Mutants of a minibinder against a COQ10 START domain protein

The target was the coenzyme Q-binding protein COQ10 START domain-containing protein from Alphaproteobacteria.

Target sequence: MKKSQRSEIVLHSAKKLFDIVIDIERYPEYIPWCKRIIINDRKKNEIFADMYVQYKFIIVHKFGSHVIFNKEKLTIQTNYIQGPLKDLKTKWKFQEINKKRSQIIFDVNFEFKNYFHQKLADTFYPLIENKMINSFKARADSILD

Starting binder sequence: NLTPEQKKDDKLIAELQRRVKKVREKYKGKLSEKEIDFKVTKLIMDYYEKNWPELFRKGEFQSMLPHPDNQ

Modelled complex:
């Protein structure tokens, strides 16, 4: 099992960053590995969704997720329902520093079924996290003032 | 409590981690972080394919990563 936390300063308001991250239907537009999102159910503070991830145009995997969010605390938690992993949990927190600067905090806990995959993923995870965070930052820079 | 196979895997992963560290140190300040990440990703994927070819061919791990050729 791998646990990781990353914190980063981003030059946008916390609420606007929260709105980008919770708008998961737009992920295929800017998240490199995300092919498609299907929303299975929406409730007041919850989303049940499937993310389809594609490798080399051939291999497609489905990740089923239960998203729980809080618009007042600006938190987004994702729990794993099904997919190729044994488990995955993520949490976003968005904390305003001022009107133009925020701290984002991203927590992840992942577990692979295969022992070797788990160890390899521990080595790879910083690369995955960098790409994800940079994609969100680039999206924010592109669509926000 | 590790099996002999898991102990062998641990040794191979430790060697991979050493190689990744060396690549990052070699190019620090010489290449951008994006270029270094690309080199590291290729190193890891080549090493994975060489040492666990049957597992590599299943494709389950690769589908969760940004492919270096796409970005």
């Amino acid at each position: 099992m791998k646990k990781s936390q990353r914190s980063e300063i981003v030059l946008h308001s916390a609420k606007k960053l929260f709105d980008i991250v919770i708008d998961i239907e737009r992920y295929p537009e800017y998240i490199p590995w995300c092919k498609r999102i299907i929303i299975n159910d929406r409730k007041k503070n919850e989303i049940f969704a499937d993310m389809y991830v594609q490798y080399k145009f051939i291999i497609v995997h489905k990740f089923g997720s239960h998203v729980i969010f809080n618009k007042e605390k600006l938190t987004i938690q994702t729990n794993y329902i099904q997919g190729p992993l044994k488990d995955l949990k993520t949490k976003w927190k968005f904390q305003e520093i001022n009107k133009k600067r925020s701290q984002i905090i991203f927590d992840v806990n992942f577990e692979f079924k295969n022992y070797f995959h788990q160890k390899l993923a521990d080595t790879f995870y910083p690369l995955i996290e960098n790409k994800m965070i940079n994609s969100f930052k680039a999206r924010a820079d592109s669509i926000l003032d | 409590n590790l099996t002999p196979e898991q102990k062998k895997d641990d040794k191979l992963i430790a060697e991979l981690q050493r190689r990744v560290k060396k690549v990052r140190e070699k190019y620090k300040g010489k290449l951008s972080e994006k270029e270094i990440d690309f080199k590291v990703t290729k190193l890891i994927m080549d090493y994975y394919e060489k040492n666990w070819p049957e597992l590599f061919r299943k494709g389950e791990f690769q589908s969760m990563l940004p492919h270096p050729d796409n970005q």

All structures and rankings described here were computed predictions, and none was measured.

The first mutant put valine in place of binder Ile13 and methionine in place of Ile44. Ile13, on the first helix, had touched target Phe116, Lys119 and Leu120, while Ile44, on the second, had rested against target Phe124. The mutant ranked far lower than the start, which remained the incumbent. No reliable pose emerged. Reshaping two hydrophobic contacts may have spoiled the fit, but neither mutation could be blamed individually.

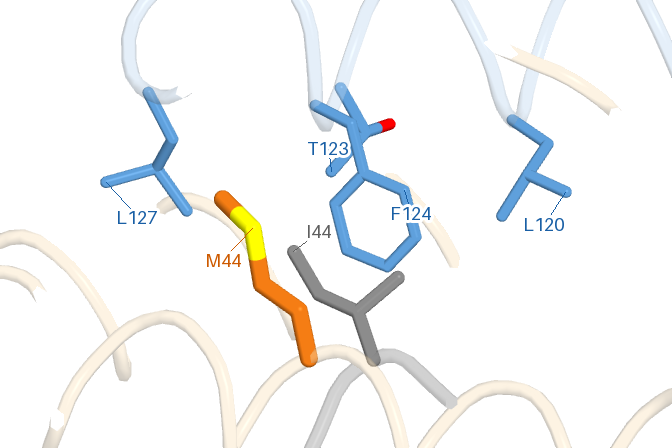
Methionine (orange) in place of binder Ile44 (gray), with target Leu120, Thr123, Phe124 and Leu127 (blue). The close-ups each come from a single predicted structure, whose polar contacts are dashed; the description keeps to bonds found in a majority of the models.

Tryptophan in place of binder Gln6 came with phenylalanine in place of Pro66. The glutamine, on the first helix, had met target Tyr115, and the proline, in the C-terminal loop, had met target Trp33, Ile128 and Lys131. This pair ranked far lower and was dropped. The binder could not be placed with confidence, possibly because one or both new rings crowded the interface.

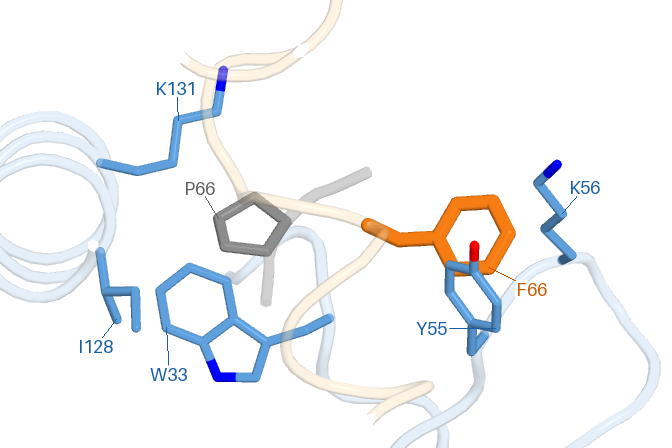
Phenylalanine in place of binder Pro66, laid onto the earlier pose, with target Trp33, Ile128 and Lys131.

Another mutant combined tyrosine in place of binder Gln6, the neighbor of target Tyr115, with isoleucine in place of binder Ser63, a loop residue against target His61. It ranked far below the start and was discarded. Again the pose was uncertain, leaving no contacts to explain the result. It shared an aromatic residue at position 6 with the preceding mutant, but that change was never tested alone.

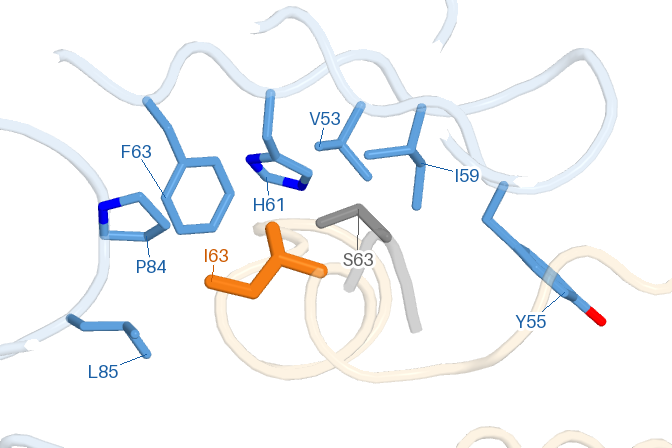
Isoleucine in place of binder Ser63, with target Val53, His61, Phe63 and Leu85.

Lysine was tried in place of binder Trp52, which had leaned on target Phe116 from the loop after the second helix. The mutant ranked higher and became the incumbent. Lysine kept the contact with Phe116, and binder Leu12 now reached the same ring. Removing the bulky indole may have let the first helix close around it.

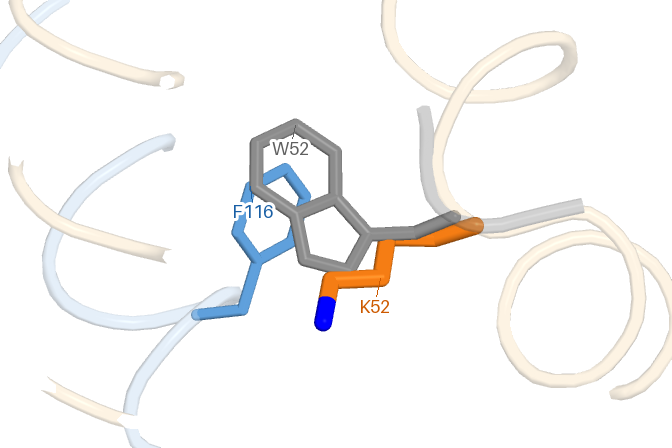
Lysine in place of binder Trp52, beside target Phe116.

In the binder's C-terminal loop, phenylalanine went in place of Leu65, which had touched target Phe124 and Ile128. The ranking hardly moved, and leucine stayed. The ring kept both partners. Binder Asp37 gained a hydrogen bond to target Asn130, while binder Pro66 lost contact with target Ile128, so the extra bulk seemed only to trade one interaction for another.

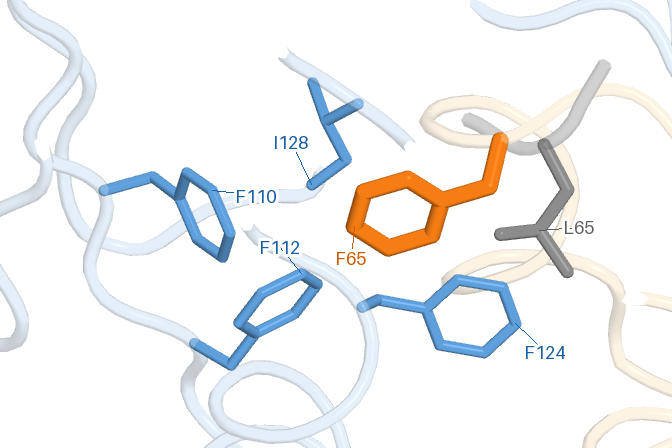
Phenylalanine in place of binder Leu65, with target Phe110, Phe112, Phe124 and Ile128.

Alanine was put in place of binder Ser63, which in the incumbent lay against target Val53 and His61. This mutant ranked about level and was not kept. Alanine touched target Val53 and Phe63, suggesting that the serine hydroxyl had contributed little at this largely nonpolar site.

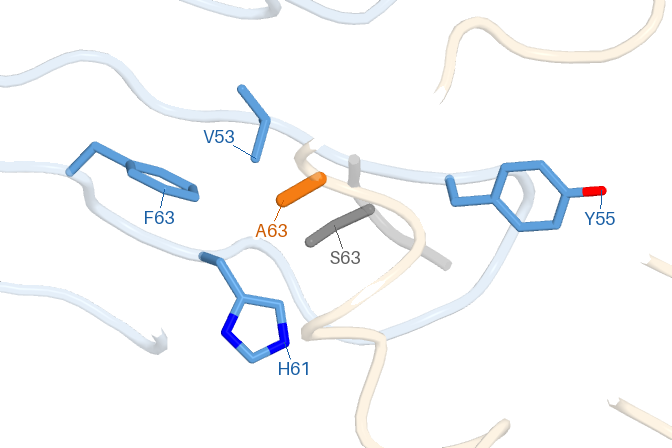
Alanine in place of binder Ser63, with target Val53, Tyr55, His61 and Phe63.

Lysine in place of binder Asp9 was paired with aspartate in place of Tyr48. From the first helix, Asp9 had touched target Tyr115 and Phe116. From the second, Tyr48 had covered target Phe116 and Leu120 and hydrogen-bonded to His117. The pair ranked lower, so the incumbent stood. Lys9 retained only Phe116, Asp48 made no lasting contact, and the pose shifted, with binder Leu2 and Asp10 losing their packing against target Tyr115. New contacts elsewhere evidently did not compensate. Exchanging a well-packed ring for a short, charged group was a plausible cause, although the lysine may have contributed.

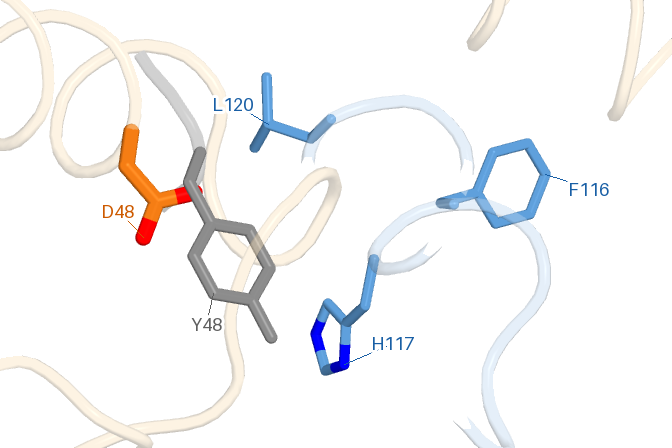
Aspartate in place of binder Tyr48, with target Phe116, His117 and Leu120.

The next mutant had isoleucine in place of binder Met64, a loop residue nestled among target Phe63, Leu85 and Phe112. It ranked much the same, and methionine was retained. Isoleucine reached the same partners, so this hydrophobic patch appeared to accept either a flexible or a branched side chain.

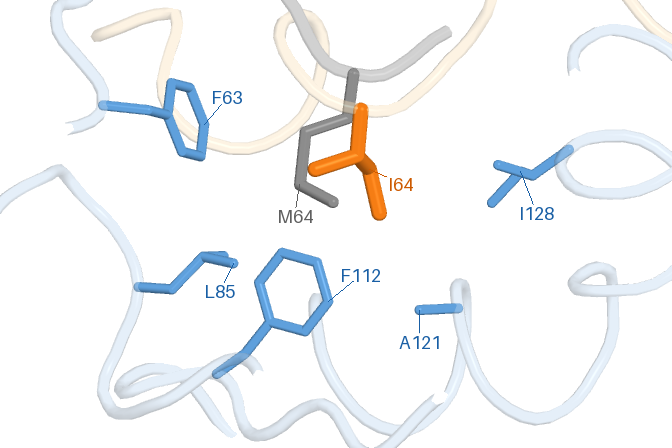
Isoleucine in place of binder Met64, with target Phe63, Leu85 and Phe112.

Valine in place of binder Leu65 shortened the side chain that had met target Phe124 and Ile128. The rank was essentially unchanged, and the incumbent remained. Valine touched only Ile128, and binder Glu60 parted from target His61. With leucine, phenylalanine and valine faring alike, the exact size of this nonpolar residue seemed unimportant.

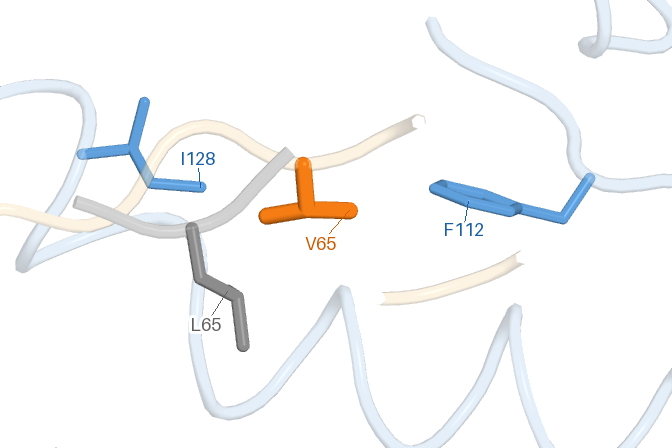
Valine in place of binder Leu65, with the old binder laid onto the new pose beside target Phe112 and Ile128.

Glycine went in place of binder Pro66, whose ring had lain against target Trp33, Ile128 and Lys131. Ranking higher, this mutant took over as incumbent, with Lys52 carried along. Glycine only grazed target Trp33, Tyr55 and Lys131. Farther away, binder Ile13 gained target Thr123, and binder Leu16 and Val20 gained target Phe124, although other interactions lapsed, including the hydrogen bond from binder Gln17 to Thr123. Proline restricts the backbone, and a freer loop may have let the first helix settle more closely on the target.

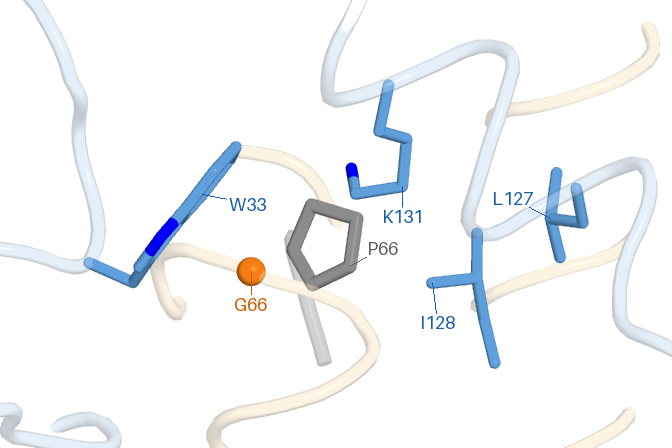
Glycine in place of binder Pro66, with target Trp33, Leu127, Ile128 and Lys131.

Further along that loop, phenylalanine was put in place of binder Pro68, which had touched target Tyr55. The mutant ranked lower and was set aside. The new ring lay on target Phe124 and Ile128, and its backbone hydrogen-bonded to Lys131. The binder's second helix gained contacts, but on its first, Ile13 and Gln17 lost target Thr123 and Leu16 lost target Phe124. The ring may have competed for a surface that the first helix already served.

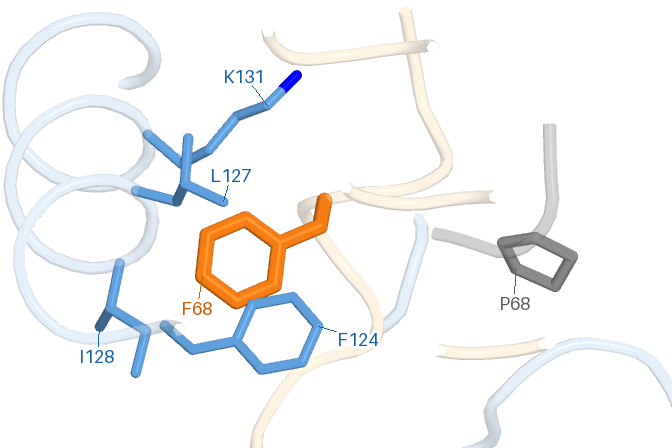
Phenylalanine in place of binder Pro68, with the old binder laid onto the new pose beside target Phe124, Ile128 and Lys131.

On the binder's third helix, aspartate was tried in place of Leu55, which had rested on target Asn114, Phe116 and His117. The result ranked lower, and leucine was kept. Aspartate hydrogen-bonded to Asn114 and still touched His117, but no longer reached Phe116. The new bond probably did not repay the lost hydrophobic cover and the cost of partly burying a charge.

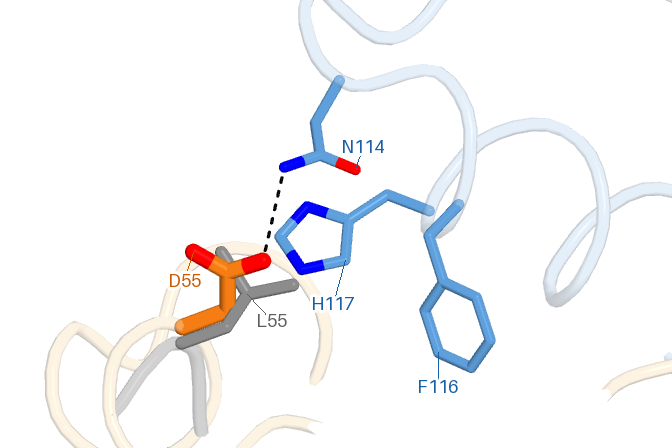
Aspartate in place of binder Leu55, with target Asn114, Phe116 and His117.

Valine in place of binder Asp9 altered the first helix where it had met target Tyr115 and Phe116. This mutant ranked far lower and was not carried forward. Valine touched both rings, yet the pose moved. Binder Leu2, Leu12 and Ile13 lost target Tyr115, Phe116 and Thr123, respectively, while binder Ser63 regained target His61. Because lysine here had also accompanied a shift, aspartate may have helped to position the helix, though the local contacts did not show how.

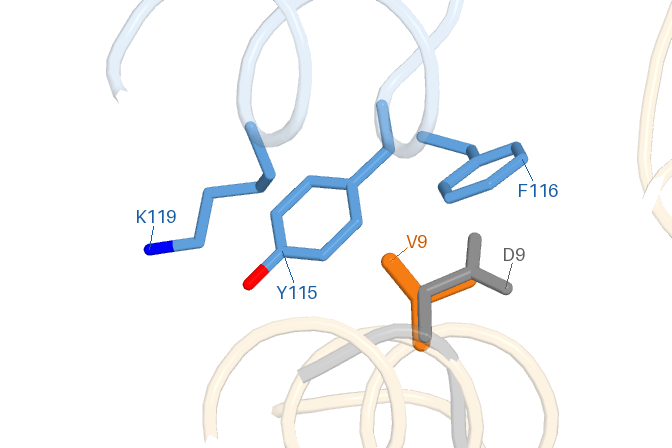
Valine in place of binder Asp9, with target Tyr115, Phe116 and Lys119.

Asparagine in place of binder Phe38 came with phenylalanine in place of Ser63. Phe38, on the second helix, had made no persistent contact with the target, and Ser63 had touched only target Val53. The pair ranked higher, and both mutations entered the incumbent. Asn38 hydrogen-bonded to target Lys131, the new ring lay among target Trp33, Val53, Phe63 and Leu85, and binder Phe56 gained target Ile58. The ring plausibly filled a hydrophobic pocket too large for serine or alanine. The earlier isoleucine may have had an unsuitable shape or suffered from its companion mutation. Neither new mutation was tested alone, so the credit could not be divided.

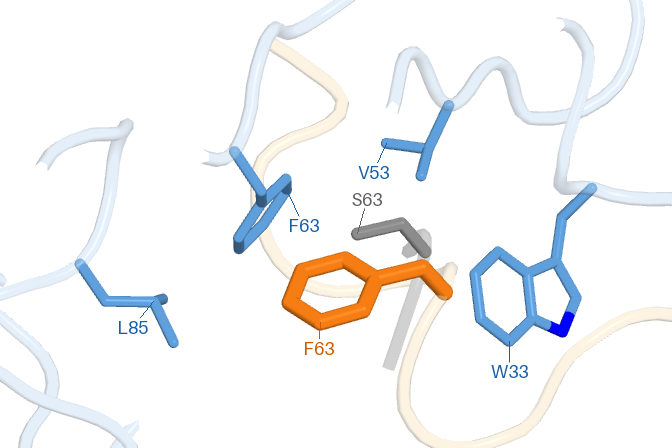
Phenylalanine in place of binder Ser63, with target Trp33, Val53, Phe63 and Leu85.

Near the binder's N-terminus, glutamine went in place of Leu2, a loop residue against target Tyr115. The mutant ranked alongside the incumbent and did not replace it. Glutamine hydrogen-bonded to the same tyrosine, apparently an even exchange for the nonpolar contact.

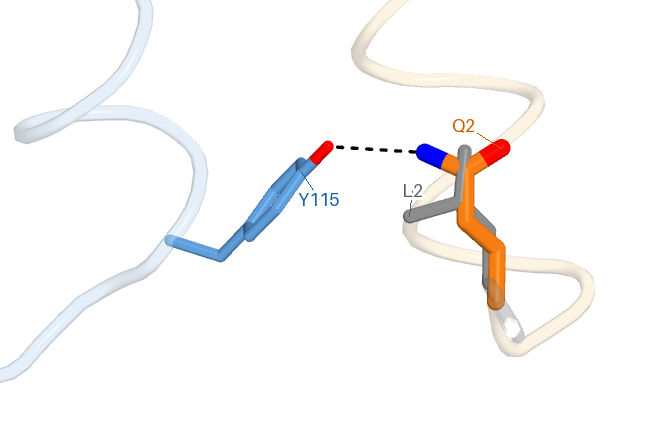
Glutamine in place of binder Leu2, beside target Tyr115.

Leucine was put in place of binder Lys52, the loop residue touching target Phe116. There was little change in rank, and lysine stayed. Leucine kept that contact, while binder Asp37 lost its hydrogen bond to target Asn130 and binder His67 left target Tyr55. The earlier gain at this position thus probably owed more to removing tryptophan than to adding a charge.

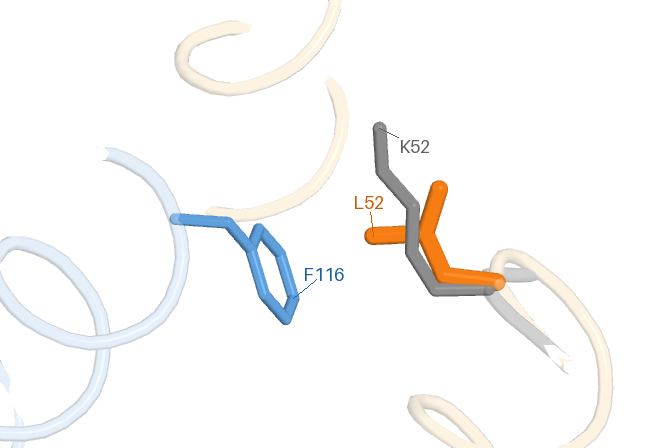
Leucine in place of binder Lys52, beside target Phe116.

The best design overall carried asparagine in place of Phe38, lysine in place of Trp52, phenylalanine in place of Ser63 and glycine in place of Pro66. It ranked far higher than the start, and its interface was predicted with confidence.

Final binder sequence: NLTPEQKKDDKLIAELQRRVKKVREKYKGKLSEKEIDNKVTKLIMDYYEKNKPELFRKGEFQFMLGHPDNQ

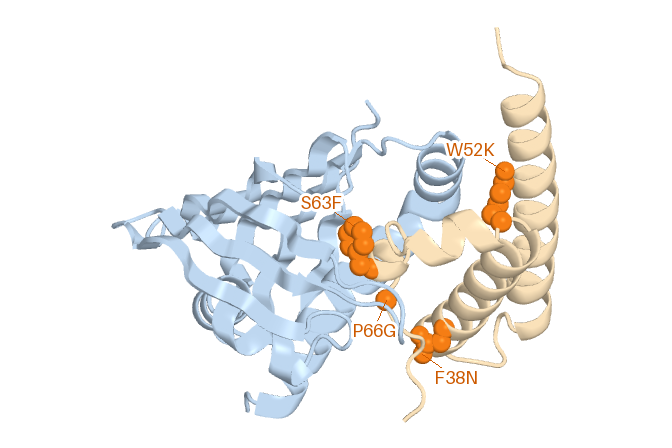
The whole final complex, with the target pale blue, the binder pale orange and the side chains that differ from the start as orange spheres.

The predictions favored a binder that covered the target's helical surface from Tyr115 to Ile128 with mostly nonpolar side chains. Binder Leu12, Ile13, Tyr48 and Leu55 surrounded target Phe116, and binder Leu16, Val20 and Ile44 covered target Phe124. Polar links flanked this core: binder Asp10 paired with target Tyr115 and Lys119, and binder Asp37 and Asn38 with target Asn130 and Lys131, respectively. Aspartate was preferred at binder position 9, and a side chain slimmer than tryptophan at 52, while position 2 accepted leucine or glutamine.

In the binder's C-terminal loop, the favored arrangement set Phe61 and a nonpolar residue at 64 against target Phe112, with another nonpolar residue at 65 against target Ile128. It included glycine at 66 and, in company with Asn38, phenylalanine at 63 in the pocket beside target Trp33. The predictions disfavored aspartate at binder position 55, valine at 9 and phenylalanine at 68. Aromatic residues at 6, valine at 13, methionine at 44, aspartate at 48, lysine at 9, isoleucine at 63 and phenylalanine at 66 were suspect only as members of pairs. A new hydrogen bond or a larger ring did not improve predicted binding when it came at the expense of the helices' hydrophobic packing.